Student: The target is a nucleotidyltransferase family protein from Actinomycetes: MSMVTAETASLRAAIVAHRDALDGILRRYRAVNPRLFGSVARGDATGDSDIDLLVDLLPGGGGNDLLRVAGVAEELSQGPWGEGRRCGRVIAAG

The starting binder is an antibody Fv: VH: EVQLVESGGGLVQPGGSLRLSCAASEITLSKYAMRWVRQAPGKGLEWVSDISPYAPLSYADSVKGRFSISRDNSKNTMYLQMSDLRAEDTAVYYCAREPGSPYLYLDVWGQGTTVTVSS VL: DIQMTQSPASLSASVGDRVTISCQASQDIRKYLNWYQHKPGRAPKLLIFDASKLHTGVPSRFSGSGSGTHFTLTISSLQPEDIATYYCLQDYDIPLTFGGGTKVEIK

Structure prediction before any mutation:
Amino acid sequence: MSMVTAETASLRAAIVAHRDALDGILRRYRAVNPRLFGSVARGDATGDSDIDLLVDLLPGGGGNDLLRVAGVAEELSQGPWGEGRRCGRVIAAG
Amino acid sequence: EVQLVESGGGLVQPGGSLRLSCAASEITLSKYAMRWVRQAPGKGLEWVSDISPYAPLSYADSVKGRFSISRDNSKNTMYLQMSDLRAEDTAVYYCAREPGSPYLYLDVWGQGTTVTVSS
Amino acid sequence: DIQMTQSPASLSASVGDRVTISCQASQDIRKYLNWYQHKPGRAPKLLIFDASKLHTGVPSRFSGSGSGTHFTLTISSLQPEDIATYYCLQDYDIPLTFGGGTKVEIK
């Protein structure tokens, strides 16, 4: 319940601290409802863990869903979370 | 100084085609998301299309299937290929740049090129 | 699409006057509202981004405020070079949409 690794707590705090950057990236792709999955969501992240993100894709965002998800992942991997942190996977729900 | 210069506008008959160009100086255009925005006579500004190094191409509903945005990195130039032109496409067309991820606002604009679609 | 309504459509004021321009969004766009100055025959120029942040090189007499659905651009002391049409732009969601513009003139 509150038994998370220090790395998990740090990564979650980085996401909160950089929410504006996350929102800017997601708005470009008409992606909404970001949700964590993987080790950060489970609470067992380590120093090598990536941030894994699940989103919903709204219609009308241009291109196909695969390209949109790849674009979100690429922009997030540029490090909006702070130095040394990156996005591992972005998955579209549905 | 960063500058964007549009060209390729002109007079064309309905159903015709034109290709607009947006040449960039002092920046590598391929590193930025770029947009086309137009202004019809006596009207406000209207978004037309986007191209970026990250996102797929995007178009306003009014131009989908008729306009195609592209970029030639070797020439540092963005293009808008317009086909099946209609009277309502008459406008001044501007190209504009975003400053970079994660920002979406437009910080640099060109002076525009005029397209007139008339019988 | 998010509709942006500007008011007034035009105004005239004297040099030195305080001028306020309004922009209303059809839904909550948080802070994602930008202001542009456009003079005939010239490129539009960014003044304000994220509702209230002054773009580099823009005179401090320009300011922006608001969030949600109602936003304002204020010129604290109108100058002759401020004759232009001013547009708001929301970048909260695509398609990006502009207000109809406000033409500002000097009496």

Where do they meet?

Tutor: All structures and binding changes here are computed, not measured. Numbering runs sequentially along each chain. The site spans two helical stretches and nearby loops. The target's R27, R28 and R30 form salt bridges with light-chain D91, heavy-chain E98 and light-chain D93, respectively. Heavy-chain Y54 lies against target G71, E74 and E75.

Student: Does heavy-chain P56→L improve the fit?

Tutor: No, predicted binding worsens. This CDR-H2 proline only grazes target G63, whereas leucine reaches Y29 and R68. Those added contacts don't explain the decline.

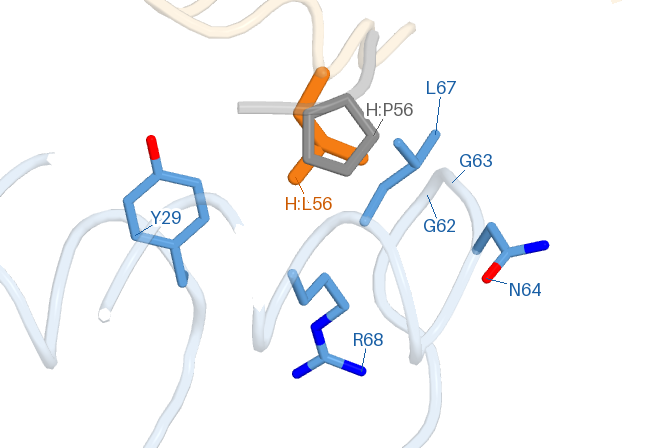
Heavy-chain P56→L near target Y29, G63 and R68, with the old side chain gray, the new orange and the target blue. The close-ups each come from a single predicted structure, whose polar contacts are dashed; the discussion ignores those that don't recur across predictions.

Student: What follows from heavy-chain P102→L with light-chain Y32→Q?

Tutor: Decline, predicted to be large. P102 in CDR-H3 brushes target A21 and G24, and Y32 in CDR-L1 rests against R27. The variant has no reliable pose, and neither mutation can be blamed alone.

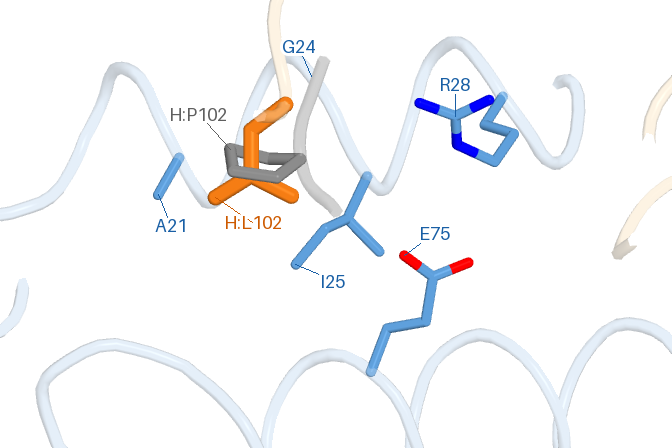
Heavy-chain P102→L near target A21 and G24.

Student: True or false: heavy-chain Y54→P binds less tightly than the best design so far.

Tutor: True, as modelled. Proline keeps target G71 and E75 but trades E74 for Y29, while heavy-chain L104 gains target R28. Its small ring probably covers this helix less well than tyrosine's.

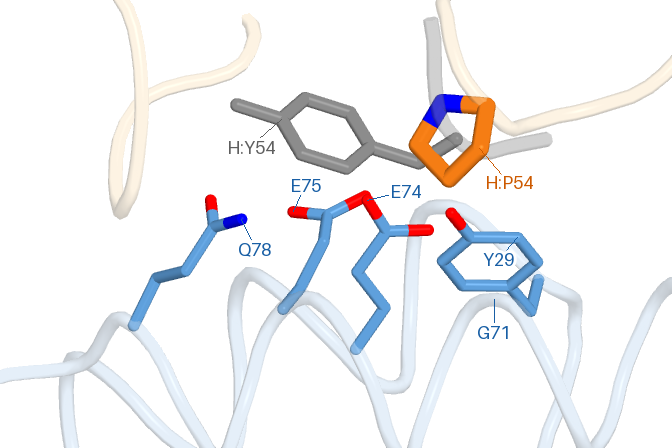
Heavy-chain Y54→P near target Y29, G71, E74 and E75.

Student: Is binding impaired by heavy-chain A33→N?

Tutor: Yes, severely, in the prediction. This CDR-H1 alanine only skims target R28. Asparagine may be too large here, but no dependable pose shows that.

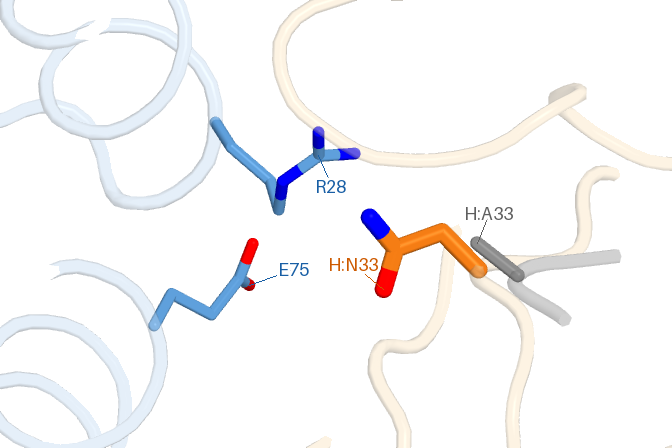
Heavy-chain A33→N near target R28 and E75.

Student: Does the binder attach better after heavy-chain Y54→R with light-chain D91→G?

Tutor: No, it is predicted to attach far less well, with no clear pose. The variant gives up both the tyrosine against the target helix and the aspartate paired with target R27. Either loss could matter.

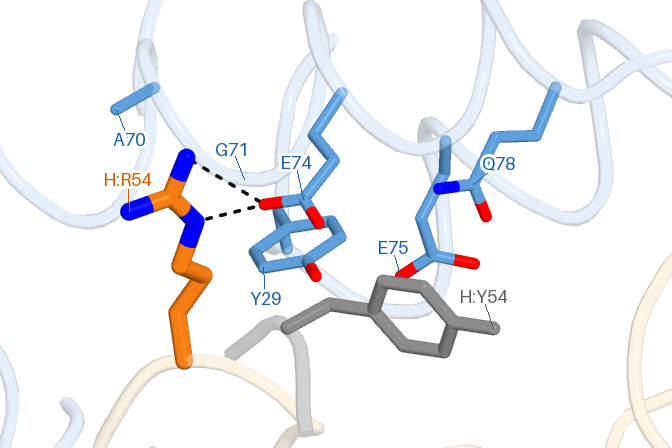
Heavy-chain Y54→R near target G71, E74 and E75.

Student: Does light-chain D93→K improve complementarity?

Tutor: Yes, predicted binding improves, and K93 is carried forward. This CDR-L3 position loses its salt bridge to target R30, and lysine finds no lasting partner. Heavy-chain Y59 gains contact with target G62, so the benefit may be indirect.

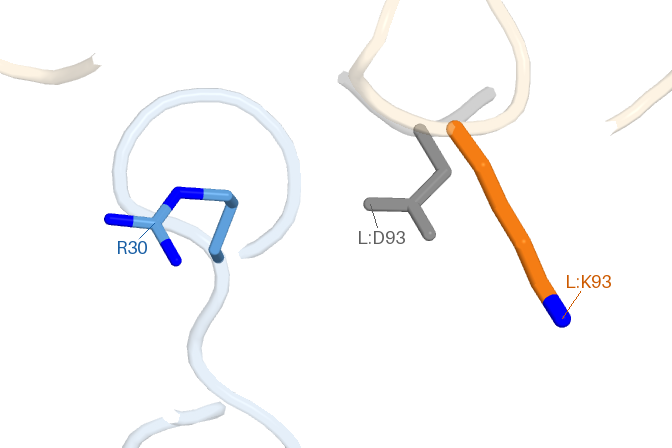
Light-chain D93→K near target R30.

Student: Sum up heavy-chain Y54→Q.

Tutor: Decline, and a steep one as computed. Glutamine keeps target G71 and E74 but loses E75. Heavy-chain S52 also loses its hydrogen bond to target Y29, and heavy-chain Y59 leaves target G62. Tyrosine may help seat the whole loop.

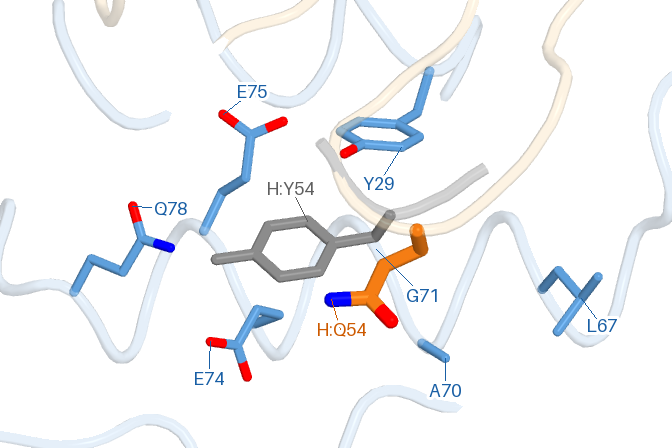
Heavy-chain Y54→Q near target G71, E74 and E75.

Student: True or false: heavy-chain Y54→D with L57→F weakens binding.

Tutor: True, predicted binding is far weaker, with no trustworthy pose. Beforehand, L57 lies against target R28 and Y29 and bonds backbone to backbone with G63. Phenylalanine might crowd that spot, or target E74 and E75 might repel the aspartate replacing Y54.

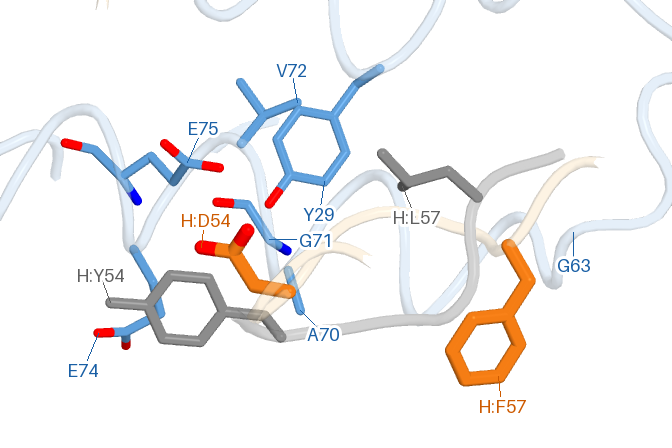
Heavy-chain Y54→D and L57→F, overlaid on the earlier pose, near target Y29, G63, E74 and E75.

Student: Is binding impaired by heavy-chain L57→G?

Tutor: Yes, the predicted loss is large, and the variant cannot be placed reliably. Glycine has no side chain to offer target R28 and Y29, and its flexibility may loosen the backbone bond to G63.

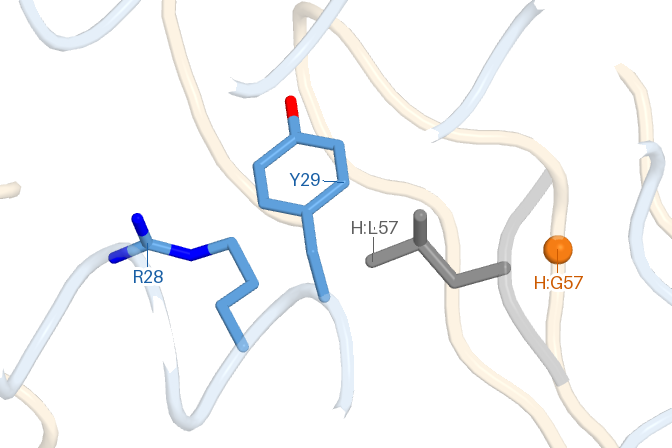
Heavy-chain L57→G, overlaid on the earlier pose, near target R28 and Y29.

Student: Does the binder attach better with heavy-chain P56→Y and P102→H?

Tutor: Yes, it is predicted to, and both are carried forward. Where proline grazes target G63, Y56 contacts Y29, G63, N64 and R68 and hydrogen-bonds to G61's backbone. Position 102 exchanges a backbone hydrogen bond to target R27 for packing against A21 and G24.

Elsewhere, heavy-chain P53 meets target E75, heavy-chain S101 bonds to target R28, and light-chain K31 pairs with target D20. Heavy-chain A55 and L57 lose packing. The two new rings plausibly fill spare room, though their contributions can't be separated.

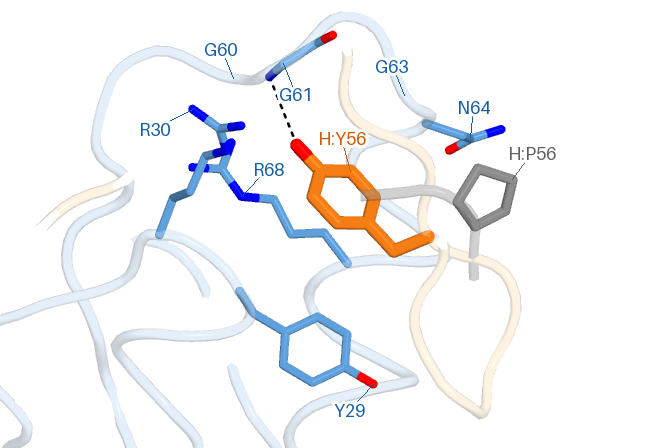
Heavy-chain P56→Y near target Y29, G61, G63, N64 and R68.

Student: Do heavy-chain Y103→S and L104→K improve the fit?

Tutor: No, predicted binding worsens greatly. Position 103 loses its backbone hydrogen bond to target R28. Leucine contacts target G24, R27 and R28, but lysine keeps only R27, perhaps because its charge suits the arginines poorly. CDR-H2 also loses bonds to target G61 and G63, and new contacts elsewhere don't compensate.

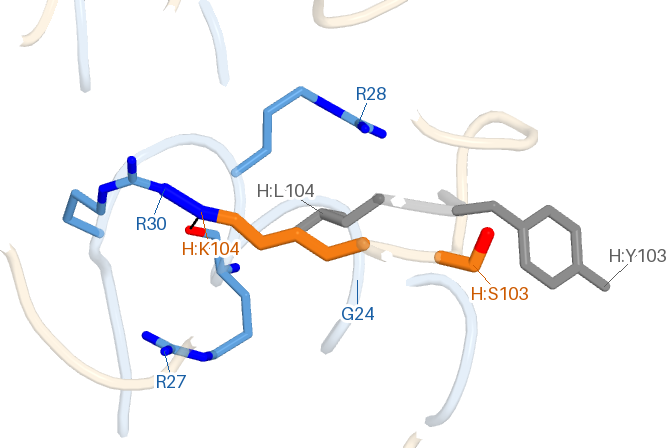
Heavy-chain Y103→S and L104→K near target G24, R27 and R28.

Student: What verdict describes heavy-chain Y54→F with S58→Q?

Tutor: Decline, as predicted. Phenylalanine, lacking the hydroxyl, trades target G71 for Q78. Glutamine hydrogen-bonds to target R28's backbone in place of serine's bond to R30. The light-chain salt bridges to target D20 and R27 vanish, as does heavy-chain Y56's bond to target G61. Either mutation could be responsible.

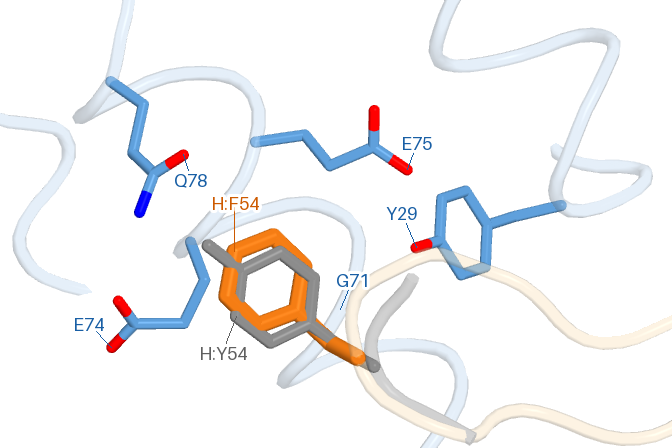
Heavy-chain Y54→F near target G71, E74, E75 and Q78.

Student: True or false: heavy-chain S52→T with H102→S binds less tightly.

Tutor: False; predicted binding is roughly equal, and neither is kept. Threonine preserves the hydrogen bond to target Y29 and adds contact with R28, while S102 keeps target A21 but loses G24. Histidine may be dispensable, or the effects may cancel.

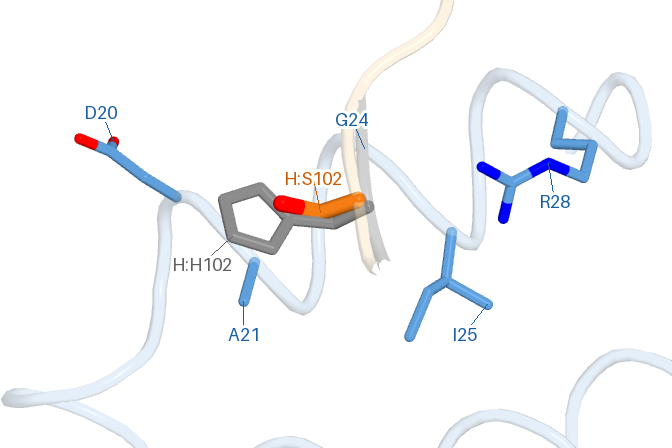
Heavy-chain H102→S near target A21 and G24.

Student: Is binding impaired by heavy-chain Y56→L with light-chain I94→D?

Tutor: Yes, heavily, as modelled. Leucine loses target G63 and has no hydroxyl for G61, while heavy-chain L57, S58 and Y59 lose contacts with that same loop. Aspartate gains a salt bridge to target R30 but loses isoleucine's backbone bond to it. A new charge pair doesn't guarantee a gain.

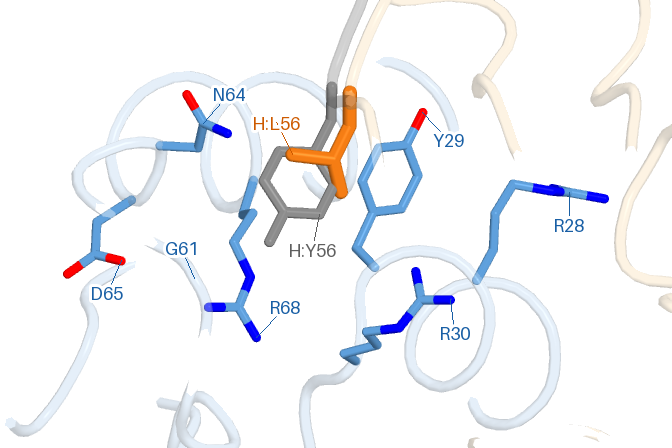
Heavy-chain Y56→L near target Y29, G61, N64 and R68.

Student: Does the binder attach better after heavy-chain A33→G and Y54→I?

Tutor: No, it is expected to attach less well. Glycine, like alanine, hardly reaches target R28. Isoleucine gains target Y29 and L67 but loses E75. The binder shifts and loses backbone bonds to target G61 and G63, which may explain the decline.

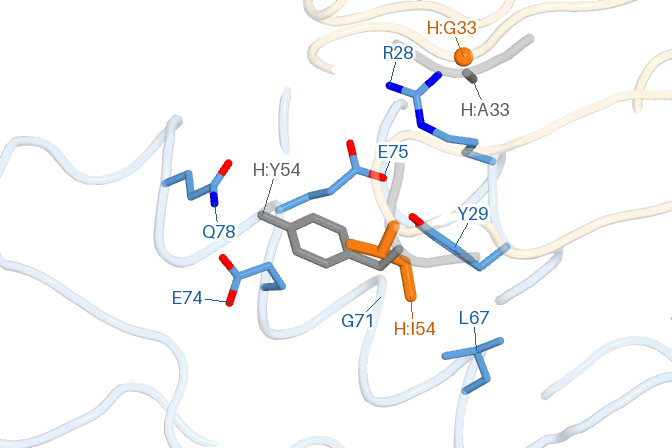
Heavy-chain A33→G and Y54→I near target R28, Y29, L67 and E75.

Student: Do heavy-chain G100→R and S101→A improve complementarity?

Tutor: No, computed binding worsens. Glycine brushes target R28, whereas arginine makes no stable contact. Alanine keeps serine's backbone bond to R28, but heavy-chain L104 loses its packing there. Added positive charge may disturb this basic patch.

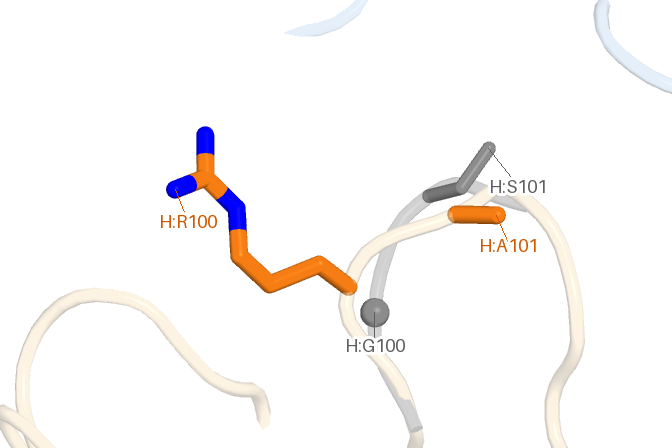
Heavy-chain G100→R and S101→A, with no target residue close enough to draw.

Student: Which design comes out best overall?

Tutor: The one carrying light-chain D93→K with heavy-chain P56→Y and P102→H: VH: EVQLVESGGGLVQPGGSLRLSCAASEITLSKYAMRWVRQAPGKGLEWVSDISPYAYLSYADSVKGRFSISRDNSKNTMYLQMSDLRAEDTAVYYCAREPGSHYLYLDVWGQGTTVTVSS VL: DIQMTQSPASLSASVGDRVTISCQASQDIRKYLNWYQHKPGRAPKLLIFDASKLHTGVPSRFSGSGSGTHFTLTISSLQPEDIATYYCLQDYKIPLTFGGGTKVEIK

It is predicted to bind far better than the start, with moderate confidence in its interface.

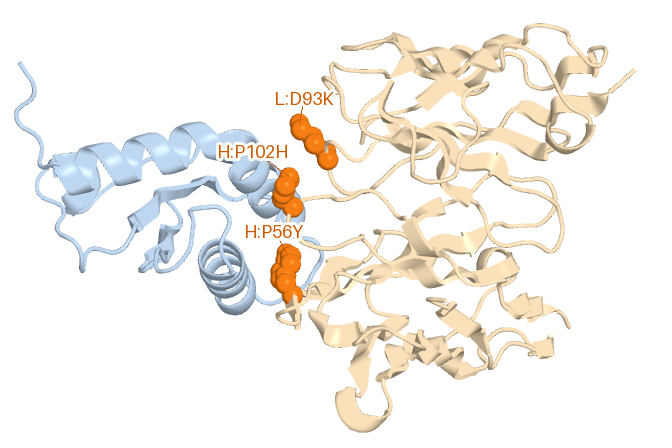
The final complex, with the target pale blue, the binder pale orange and the changed side chains as orange spheres.

Student: What does this target want from a binder?

Tutor: The predictions favor tyrosine at heavy-chain 54, against target G71, E74 and E75, and at heavy-chain 56, reaching the target's glycine-rich loop. Heavy-chain L57 and Y59 hold that loop through their backbones, while a small hydroxyl side chain at heavy-chain 52 bonds to target Y29.

Around the target's arginines, the favored design keeps acids at heavy-chain E98 and light-chain D91, with hydrophobic packing from heavy-chain L104 and light-chain Y32 and I94. Yet lysine beats aspartate at light-chain 93, so not every salt bridge is worth keeping.

The predictions argue against replacing heavy-chain Y54, and against asparagine at heavy-chain 33, leucine at 56 or glycine at 57. Adding lysine or arginine to CDR-H3 also looks unfavorable, though that evidence comes only from paired mutations.